Engineer: The target is a secondary thiamine-phosphate synthase enzyme from Candidatus Curtissbacteria: MIYKFSIATSKKRELLDITESIAGQVEKSKIKEGTVLVFALHTTCSVIISEVEDNLEKDIISYLETEGPKGPFRHSHGNLKVHDKLHVNQSHTPAHLMSATIGQSQVIPVSGGKLLLGTWQRICLLELDGPRIRKVVVQVLR

The starting design is a 67-residue minibinder: DVPFGDLTDEEREAIRRLLALIRKNGAGEDFYVVLFKRSDGDSVYLYVWVNKNGRVTRVRRRVRKKQ

This is the structural model for those sequences.
């Protein structure tokens, strides 16, 4: 079973708790035992398991910005607007590199009809190049 | 479901931002999740269905208390 939903992100980089959105799809599927694949259909955001706490979010983003990729970069990906097409824009390359390194998916066990998560574990979308509309696939497997 | 008349001002603003972002990105008919923090620190999850004409047809709310 495959479900899709979209997330509107609001910042260049942010961590969004999507656990309840995933849990809702598991409930809808009526599966008791199995697994869930959570997959972002993008190259500039990631799916991670993390605690959700404001200072931890800041620390995660700061770490990625400090230790993450530096230029110059060779990738030149087109801006989506006419004005931006007149200039070489490399602002998206760090997000591509971070997303490729971190990954766009997580696999979570389902037991007793519920996501089998530890007390502090949340399923999060990590926005690396926002604000954007991000599409997420939830695939339920028995 | 949340009746449209029961949406708060903060929720209406979040939906307006969603619709603007949908238009800007060329996104279309879909199910959308919007997350924002209320002034009291609680997190609001809005589940918003948008039709092919760009109109909201259904809204559900879940509130998560501050952690």
């Amino acid at each position: 079973m495959i479900y899709k939903f979209s997330i509107a992100t609001s910042k260049k980089r942010e961590l969004l708790d999507i656990t309840e959105s995933i849990a809702g799809q598991v409930e809808k599927s009526k599966i008791k035992e199995g697994t869930v694949l959570v997959f972002a259909l993008h190259t500039t955001c990631s799916v991670i398991i993390s605690e959700v706490e404001d200072n931890l979010e800041k620390d995660i983003i700061s770490y990625l910005e400090t230790e993450g990729p530096k230029g110059p970069f060779r990738h030149s990906h087109g801006n989506l607007k006419v004005h931006d097409k007149l200039h070489v824009n490399q602002s998206h390359t760090p997000a591509h590199l971070m997303s490729a390194t971190i990954g766009q998916s997580q696999v979570i066990p389902v037991s007793g009809g519920k996501l089998l998560l530890g007390t502090w574990q949340r399923i999060c979308l990590l926005e690396l190049d926002g604000p954007r509309i991000r599409k997420v696939v939830v695939q339920v497997l028995r | 479901d949340v009746p449209f008349g029961d949406l708060t001002d903060e929720e209406r603003e979040a939906i307006r931002r969603l619709l603007a972002l949908i238009r800007k990105n060329g996104a279309g008919e879909d199910f959308y999740v919007v997350l924002f923090k209320r002034s009291d620190g609680d997190s609001v999850y809005l589940y918003v269905w948008v039709n092919k004409n760009g109109r909201v047809t259904r809204v559900r709310r879940r509130v998560r208390k501050k952690q």

Where do they meet?

Analyst: The binder's first strand pairs with the target's strand at S6 and A8, while its first helix rests against target A8, R132 and I133. Salt bridges reach target E20, D54 and K135. All structures here are modelled, and the binding effects are predicted from them, not measured.

Engineer: What does Y45→K do in the binder's second strand?

Analyst: The prediction is essentially unchanged. Tyrosine only grazes target D17, and lysine grazes D17 and E20 without forming a salt bridge. The start remains the working design.

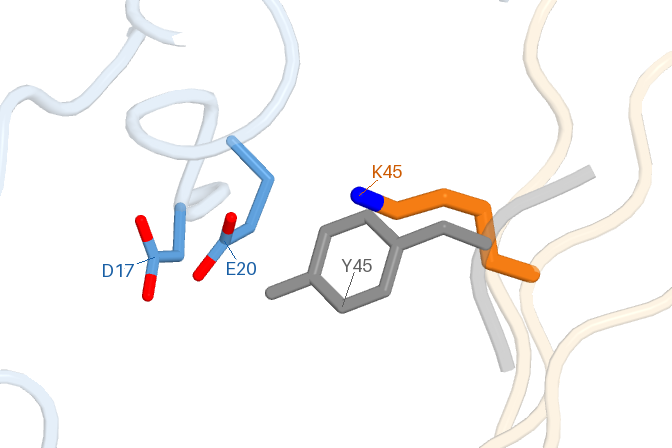
Y45→K near target D17 and E20, with the old side chain gray, the new one orange and target residues blue. Here and below, any dashes link polar atoms that lie close in one sampled model; the text goes by what most predictions agree on, which may be fewer bonds.

Engineer: And Y32→N, in the first strand?

Analyst: It comes out about even, so tyrosine stays. The ring lies against target S6 and I133, whereas asparagine only brushes S6, and binder D30 loses its hydrogen bond to S6. The contacts don't explain why this is tolerated.

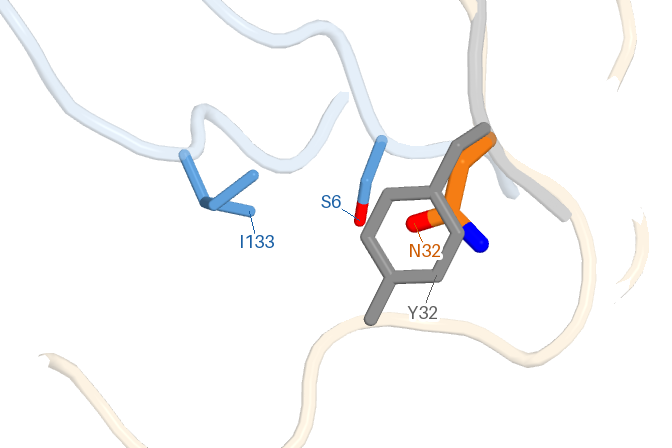
Y32→N beside target S6 and I133.

Engineer: What about reversing a charge in the first helix with K24→E?

Analyst: Neither a gain nor a loss is predicted. Neither side chain holds a lasting contact with the target, and the working design keeps lysine.

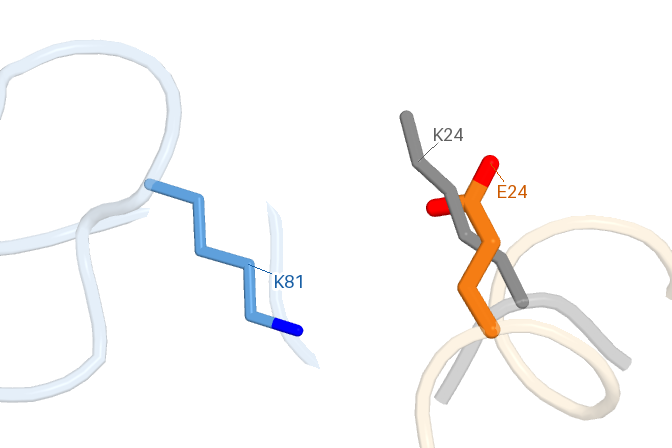
K24→E with target K81.

Engineer: How does Q67→Y fare at the binder's C-terminus?

Analyst: It ranks about the same and is set aside. Glutamine has no stable partner on the target, and the tyrosine design cannot be placed reliably enough to interpret.

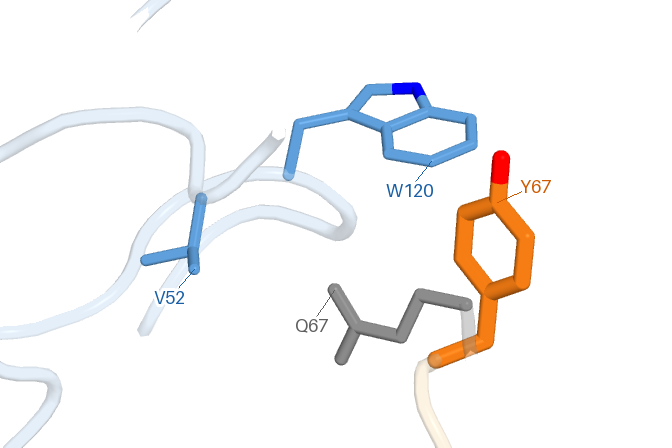
Q67→Y with target V52 and W120.

Engineer: What happens with A27→L, in a loop?

Analyst: The prediction holds level, so alanine stays. Leucine reaches target I133, where alanine has no steady contact. However, binder N25 slips off I133, and binder D30 and F31 lose hydrogen bonds to target S6, so the effects may cancel.

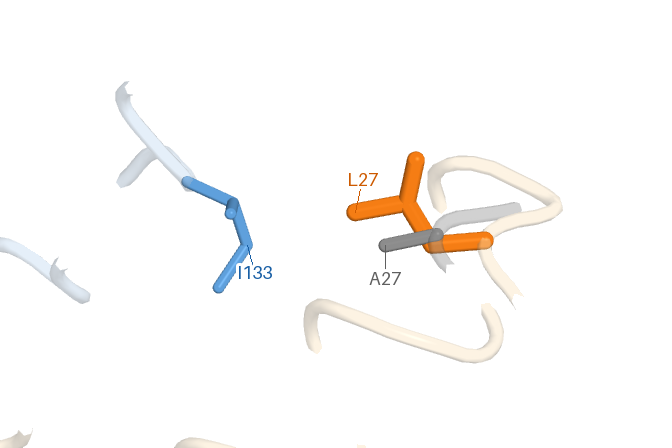
A27→L beside target I133.

Engineer: Back in the second strand, what about Y45→E?

Analyst: That is a predicted gain, and it becomes the working design. Glutamate skims target D17, E20 and S21, where tyrosine skims only D17, and binder N25 loosens against target I133. These contacts don't explain the gain, particularly with an acid placed near two others.

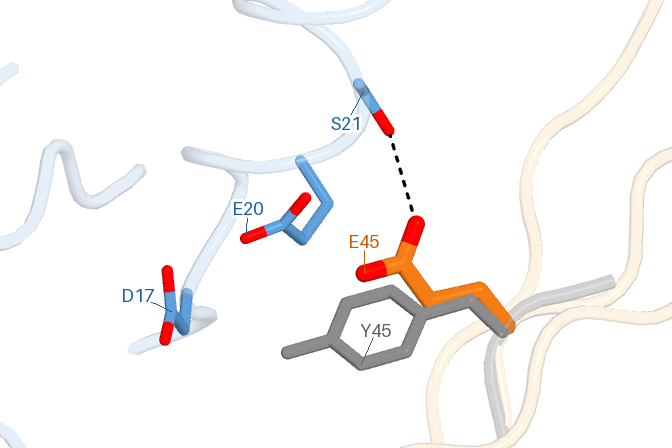
Y45→E near target D17, E20 and S21.

Engineer: And N25→E, in the first helix?

Analyst: It brings a predicted gain and is carried forward. Asparagine hardly reaches target I133. Glutamate lies against R132 and I133, forms a salt bridge with R132 and hydrogen-bonds to the I133 backbone. Its extra length and negative charge probably both help.

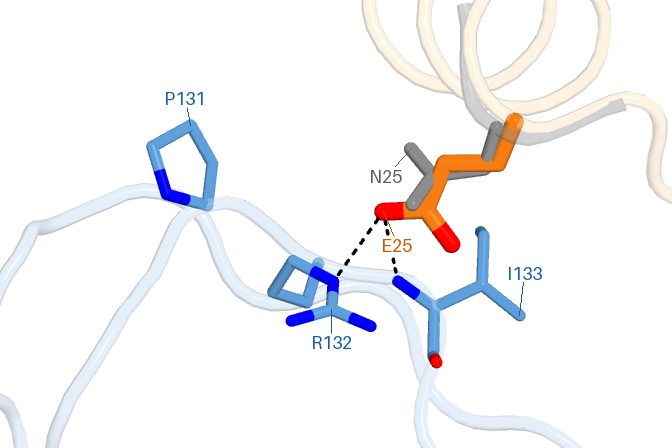
N25→E beside target P131, R132 and I133.

Engineer: What does V33→L do in the first strand?

Analyst: Leucine joins the working design with a predicted gain. The backbone hydrogen bonds to target S6 and A8 persist, as does packing against I7, though contact with F5 goes. Binder D30 gains a salt bridge to target K135, and binder Y47 a hydrogen bond to target S21. Meanwhile, binder F31 loses its backbone bond to target S6, and binder L35 leaves target I7. The longer nonpolar side chain may seat the strand better overall.

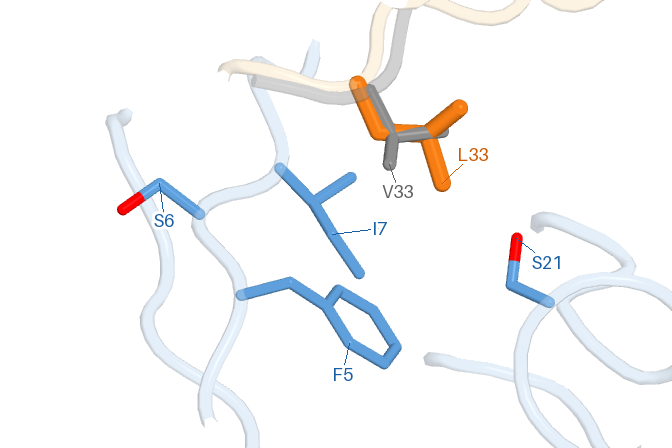
V33→L among target F5, S6, I7 and S21.

Engineer: How does L33→Q compare?

Analyst: It gives a predicted loss, so leucine stays. Glutamine keeps the strand pairing and the contact with target I7, adding packing against F5 and a hydrogen bond to S21. But binder D30 loses its salt bridge and Y47 its hydrogen bond. Taking an amide out of water may cost more than the new contacts repay.

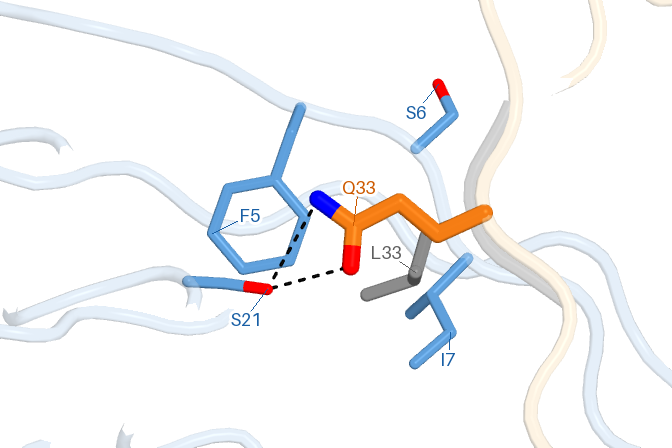
L33→Q among target F5, S6, I7 and S21.

Engineer: What about E25→A in the helix?

Analyst: A loss is predicted, and glutamate is retained. Alanine gives up the hold on target R132 and I133, presumably lacking both reach and charge. Binder D30 also loses its links to target S6 and K135, and binder R62 its salt bridge to target E20.

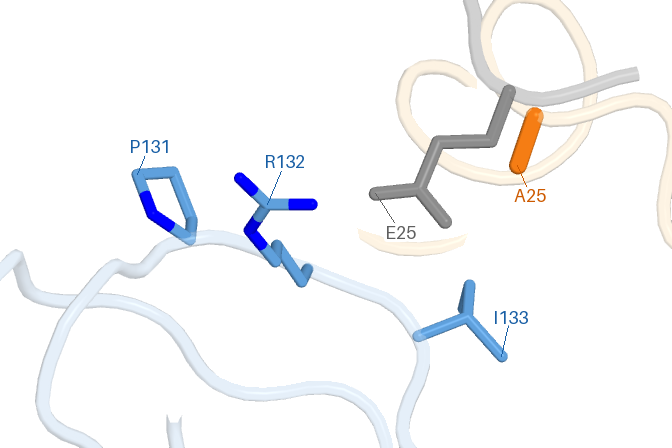
E25→A beside target P131, R132 and I133.

Engineer: And an aromatic there, E25→F?

Analyst: This too is a predicted loss. Phenylalanine leans on target R132 but cannot make glutamate's salt bridge or hydrogen bond. The same D30 and R62 links vanish from the binder, although its I22 and E29 now meet target I133 and S6, respectively. Bulk seems a poor substitute for polar pairing, and glutamate stays.

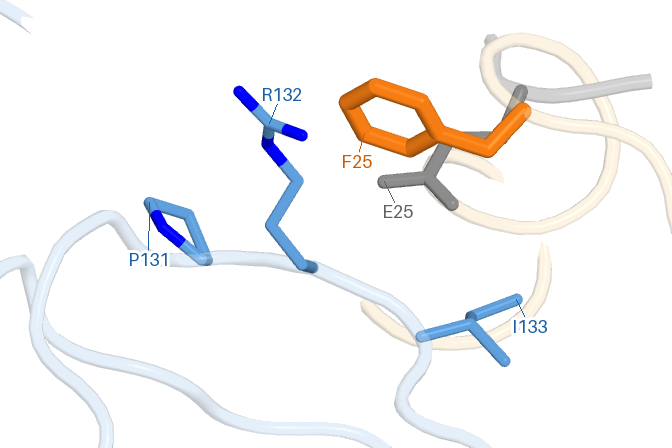
E25→F beside target P131, R132 and I133.

Engineer: Where does L33→M land?

Analyst: Roughly level with the working design, which keeps leucine. Methionine preserves the backbone bonds and touches target F5 and S21 as well as I7, while binder R62 loses its bridge to target E20. Another long nonpolar side chain apparently serves as well.

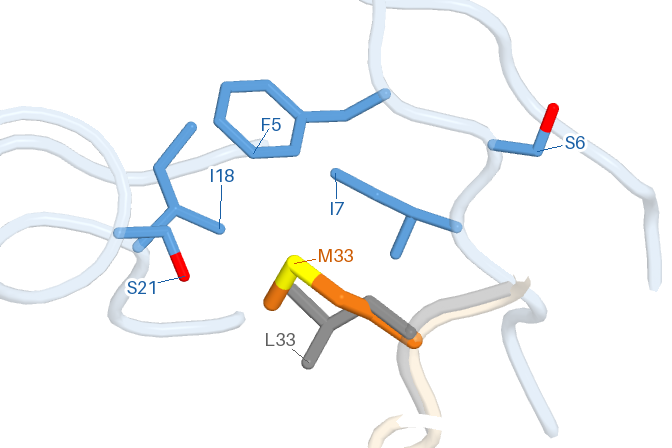
L33→M among target F5, S6, I7, I18 and S21.

Engineer: What does N51→D do in a binder loop?

Analyst: It makes no appreciable predicted difference and is not kept. Neither the amide nor the acid engages the target consistently.

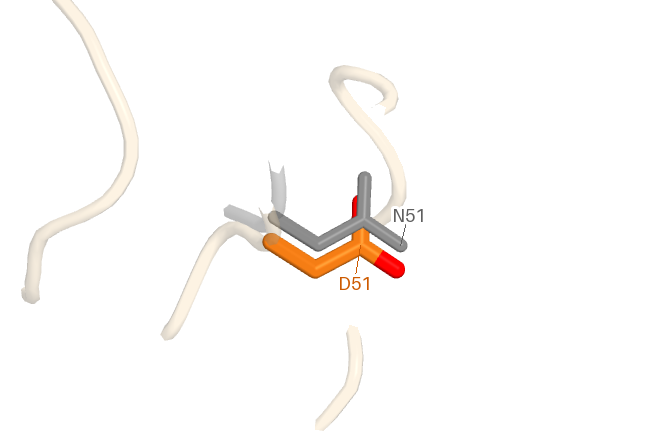
N51→D, with no target residue close enough to show.

Engineer: And L33→S, in the first strand?

Analyst: Serine shows a predicted loss, so leucine remains. The backbone bonds and contact with target I7 survive, but binder Y47 and R62 lose their links to target S21 and E20, respectively. A small polar side chain probably fills this space less well.

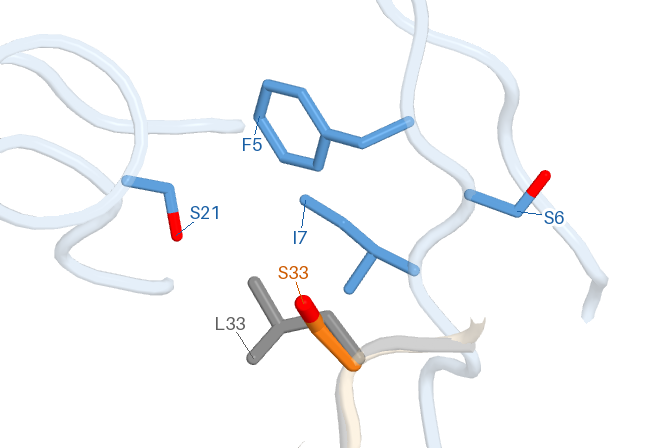
L33→S among target F5, S6, I7 and S21.

Engineer: How about L21→Y in the first helix?

Analyst: The predicted loss is large, and the mutation is dropped. Leucine nestles against target P131, R132 and I133. The bigger tyrosine may not fit there, but this design has no dependable modelled placement, so that is tentative.

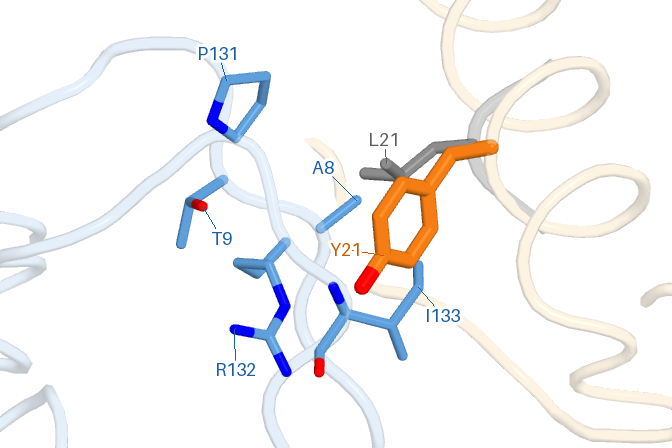
L21→Y laid onto the working design's pose, with target A8, T9, P131, R132 and I133.

Engineer: And L18→F, in the same helix?

Analyst: That also gives a large predicted loss, leaving leucine in place. Leucine lightly touches target A8 and I133, while phenylalanine presses on A8, and binder Y47 loses its bond to target S21. The ring might disturb how the helix sits, though the contacts hardly explain so large a loss.

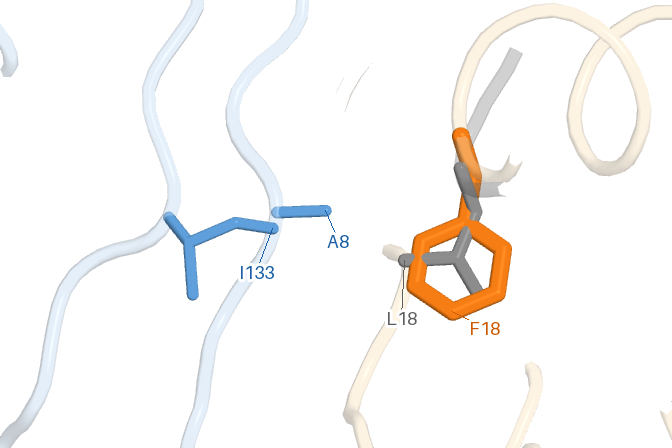
L18→F near target A8 and I133.

Engineer: What comes of F31→V in the first strand?

Analyst: A predicted gain, which the working design takes up. Both residues merely brush target S6, so contacts offer no explanation. Valine's branched side chain generally favors strands, which might help.

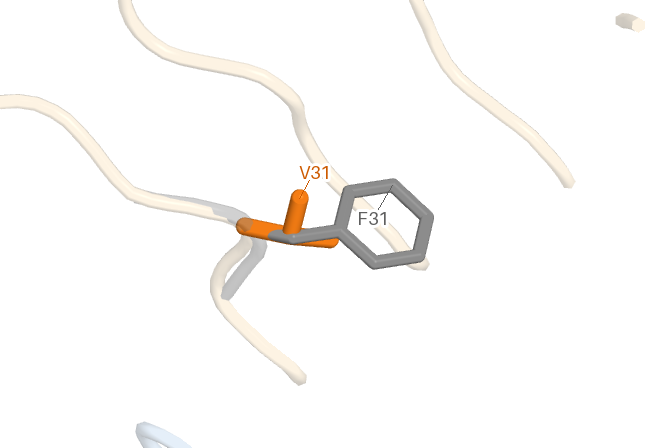
F31→V, with no target residue close enough to show.

Engineer: What about L33→D?

Analyst: Aspartate brings a large predicted loss and is not kept. It retains the backbone bonds and contact with target I7, and adds a hydrogen bond to target S21. Binder R62 replaces R64 against target E20. The likely cost is partly burying a charge beside nonpolar I7.

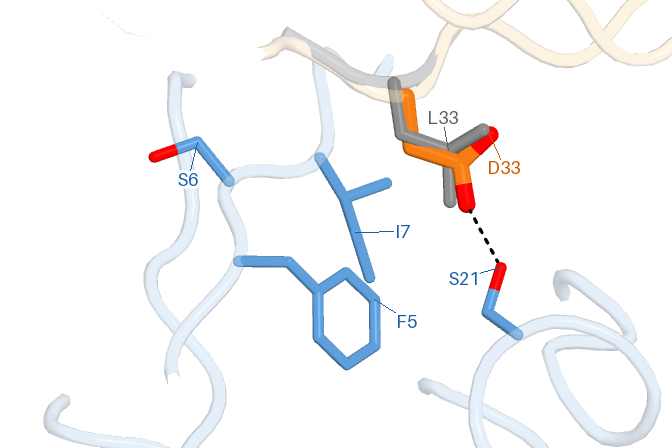
L33→D among target F5, S6, I7 and S21.

Engineer: And L35→V, further along that strand?

Analyst: The result is a predicted loss, so leucine stays. Both side chains rest on target L16. The shorter valine may cover it less fully, but the contacts don't settle that.

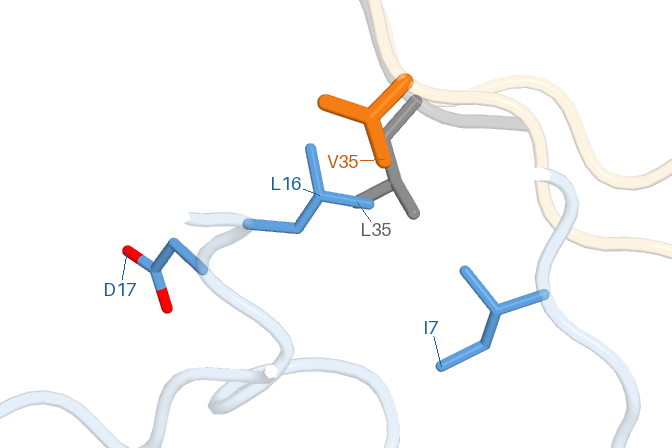
L35→V near target I7, L16 and D17.

Engineer: Which design ranks best overall?

Analyst: The one combining Y45→E, N25→E, V33→L and F31→V, a large predicted gain over the start with a confidently modelled interface: DVPFGDLTDEEREAIRRLLALIRKEGAGEDVYLVLFKRSDGDSVELYVWVNKNGRVTRVRRRVRKKQ

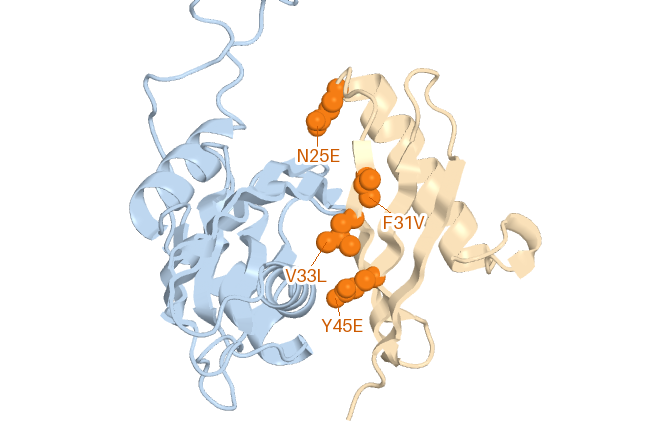
The final complex, with the target pale blue, the binder pale orange and side chains that differ from the start as orange spheres.

Engineer: So what does this target want from a binder?

Analyst: The predictions favor a strand paired with target S6 and A8, carrying leucine or methionine at binder position 33 against target I7, and leucine at 35 against target L16. In the helix, they favor leucine at 21 against target P131 to I133, and glutamate at 25 to pair with target R132. Valine at binder position 31 and glutamate at 45 are favored for less clear reasons.

Around that core, binder D30, K37 and R64 form modelled salt bridges with target K135, D54 and D17, respectively, and binder Y47 hydrogen-bonds to target S21, though no mutation isolates their value. On the binder, the predictions argue against polar or charged residues at 33, aromatic replacements at 18 and 21, alanine or phenylalanine at 25, and shortening 35 to valine.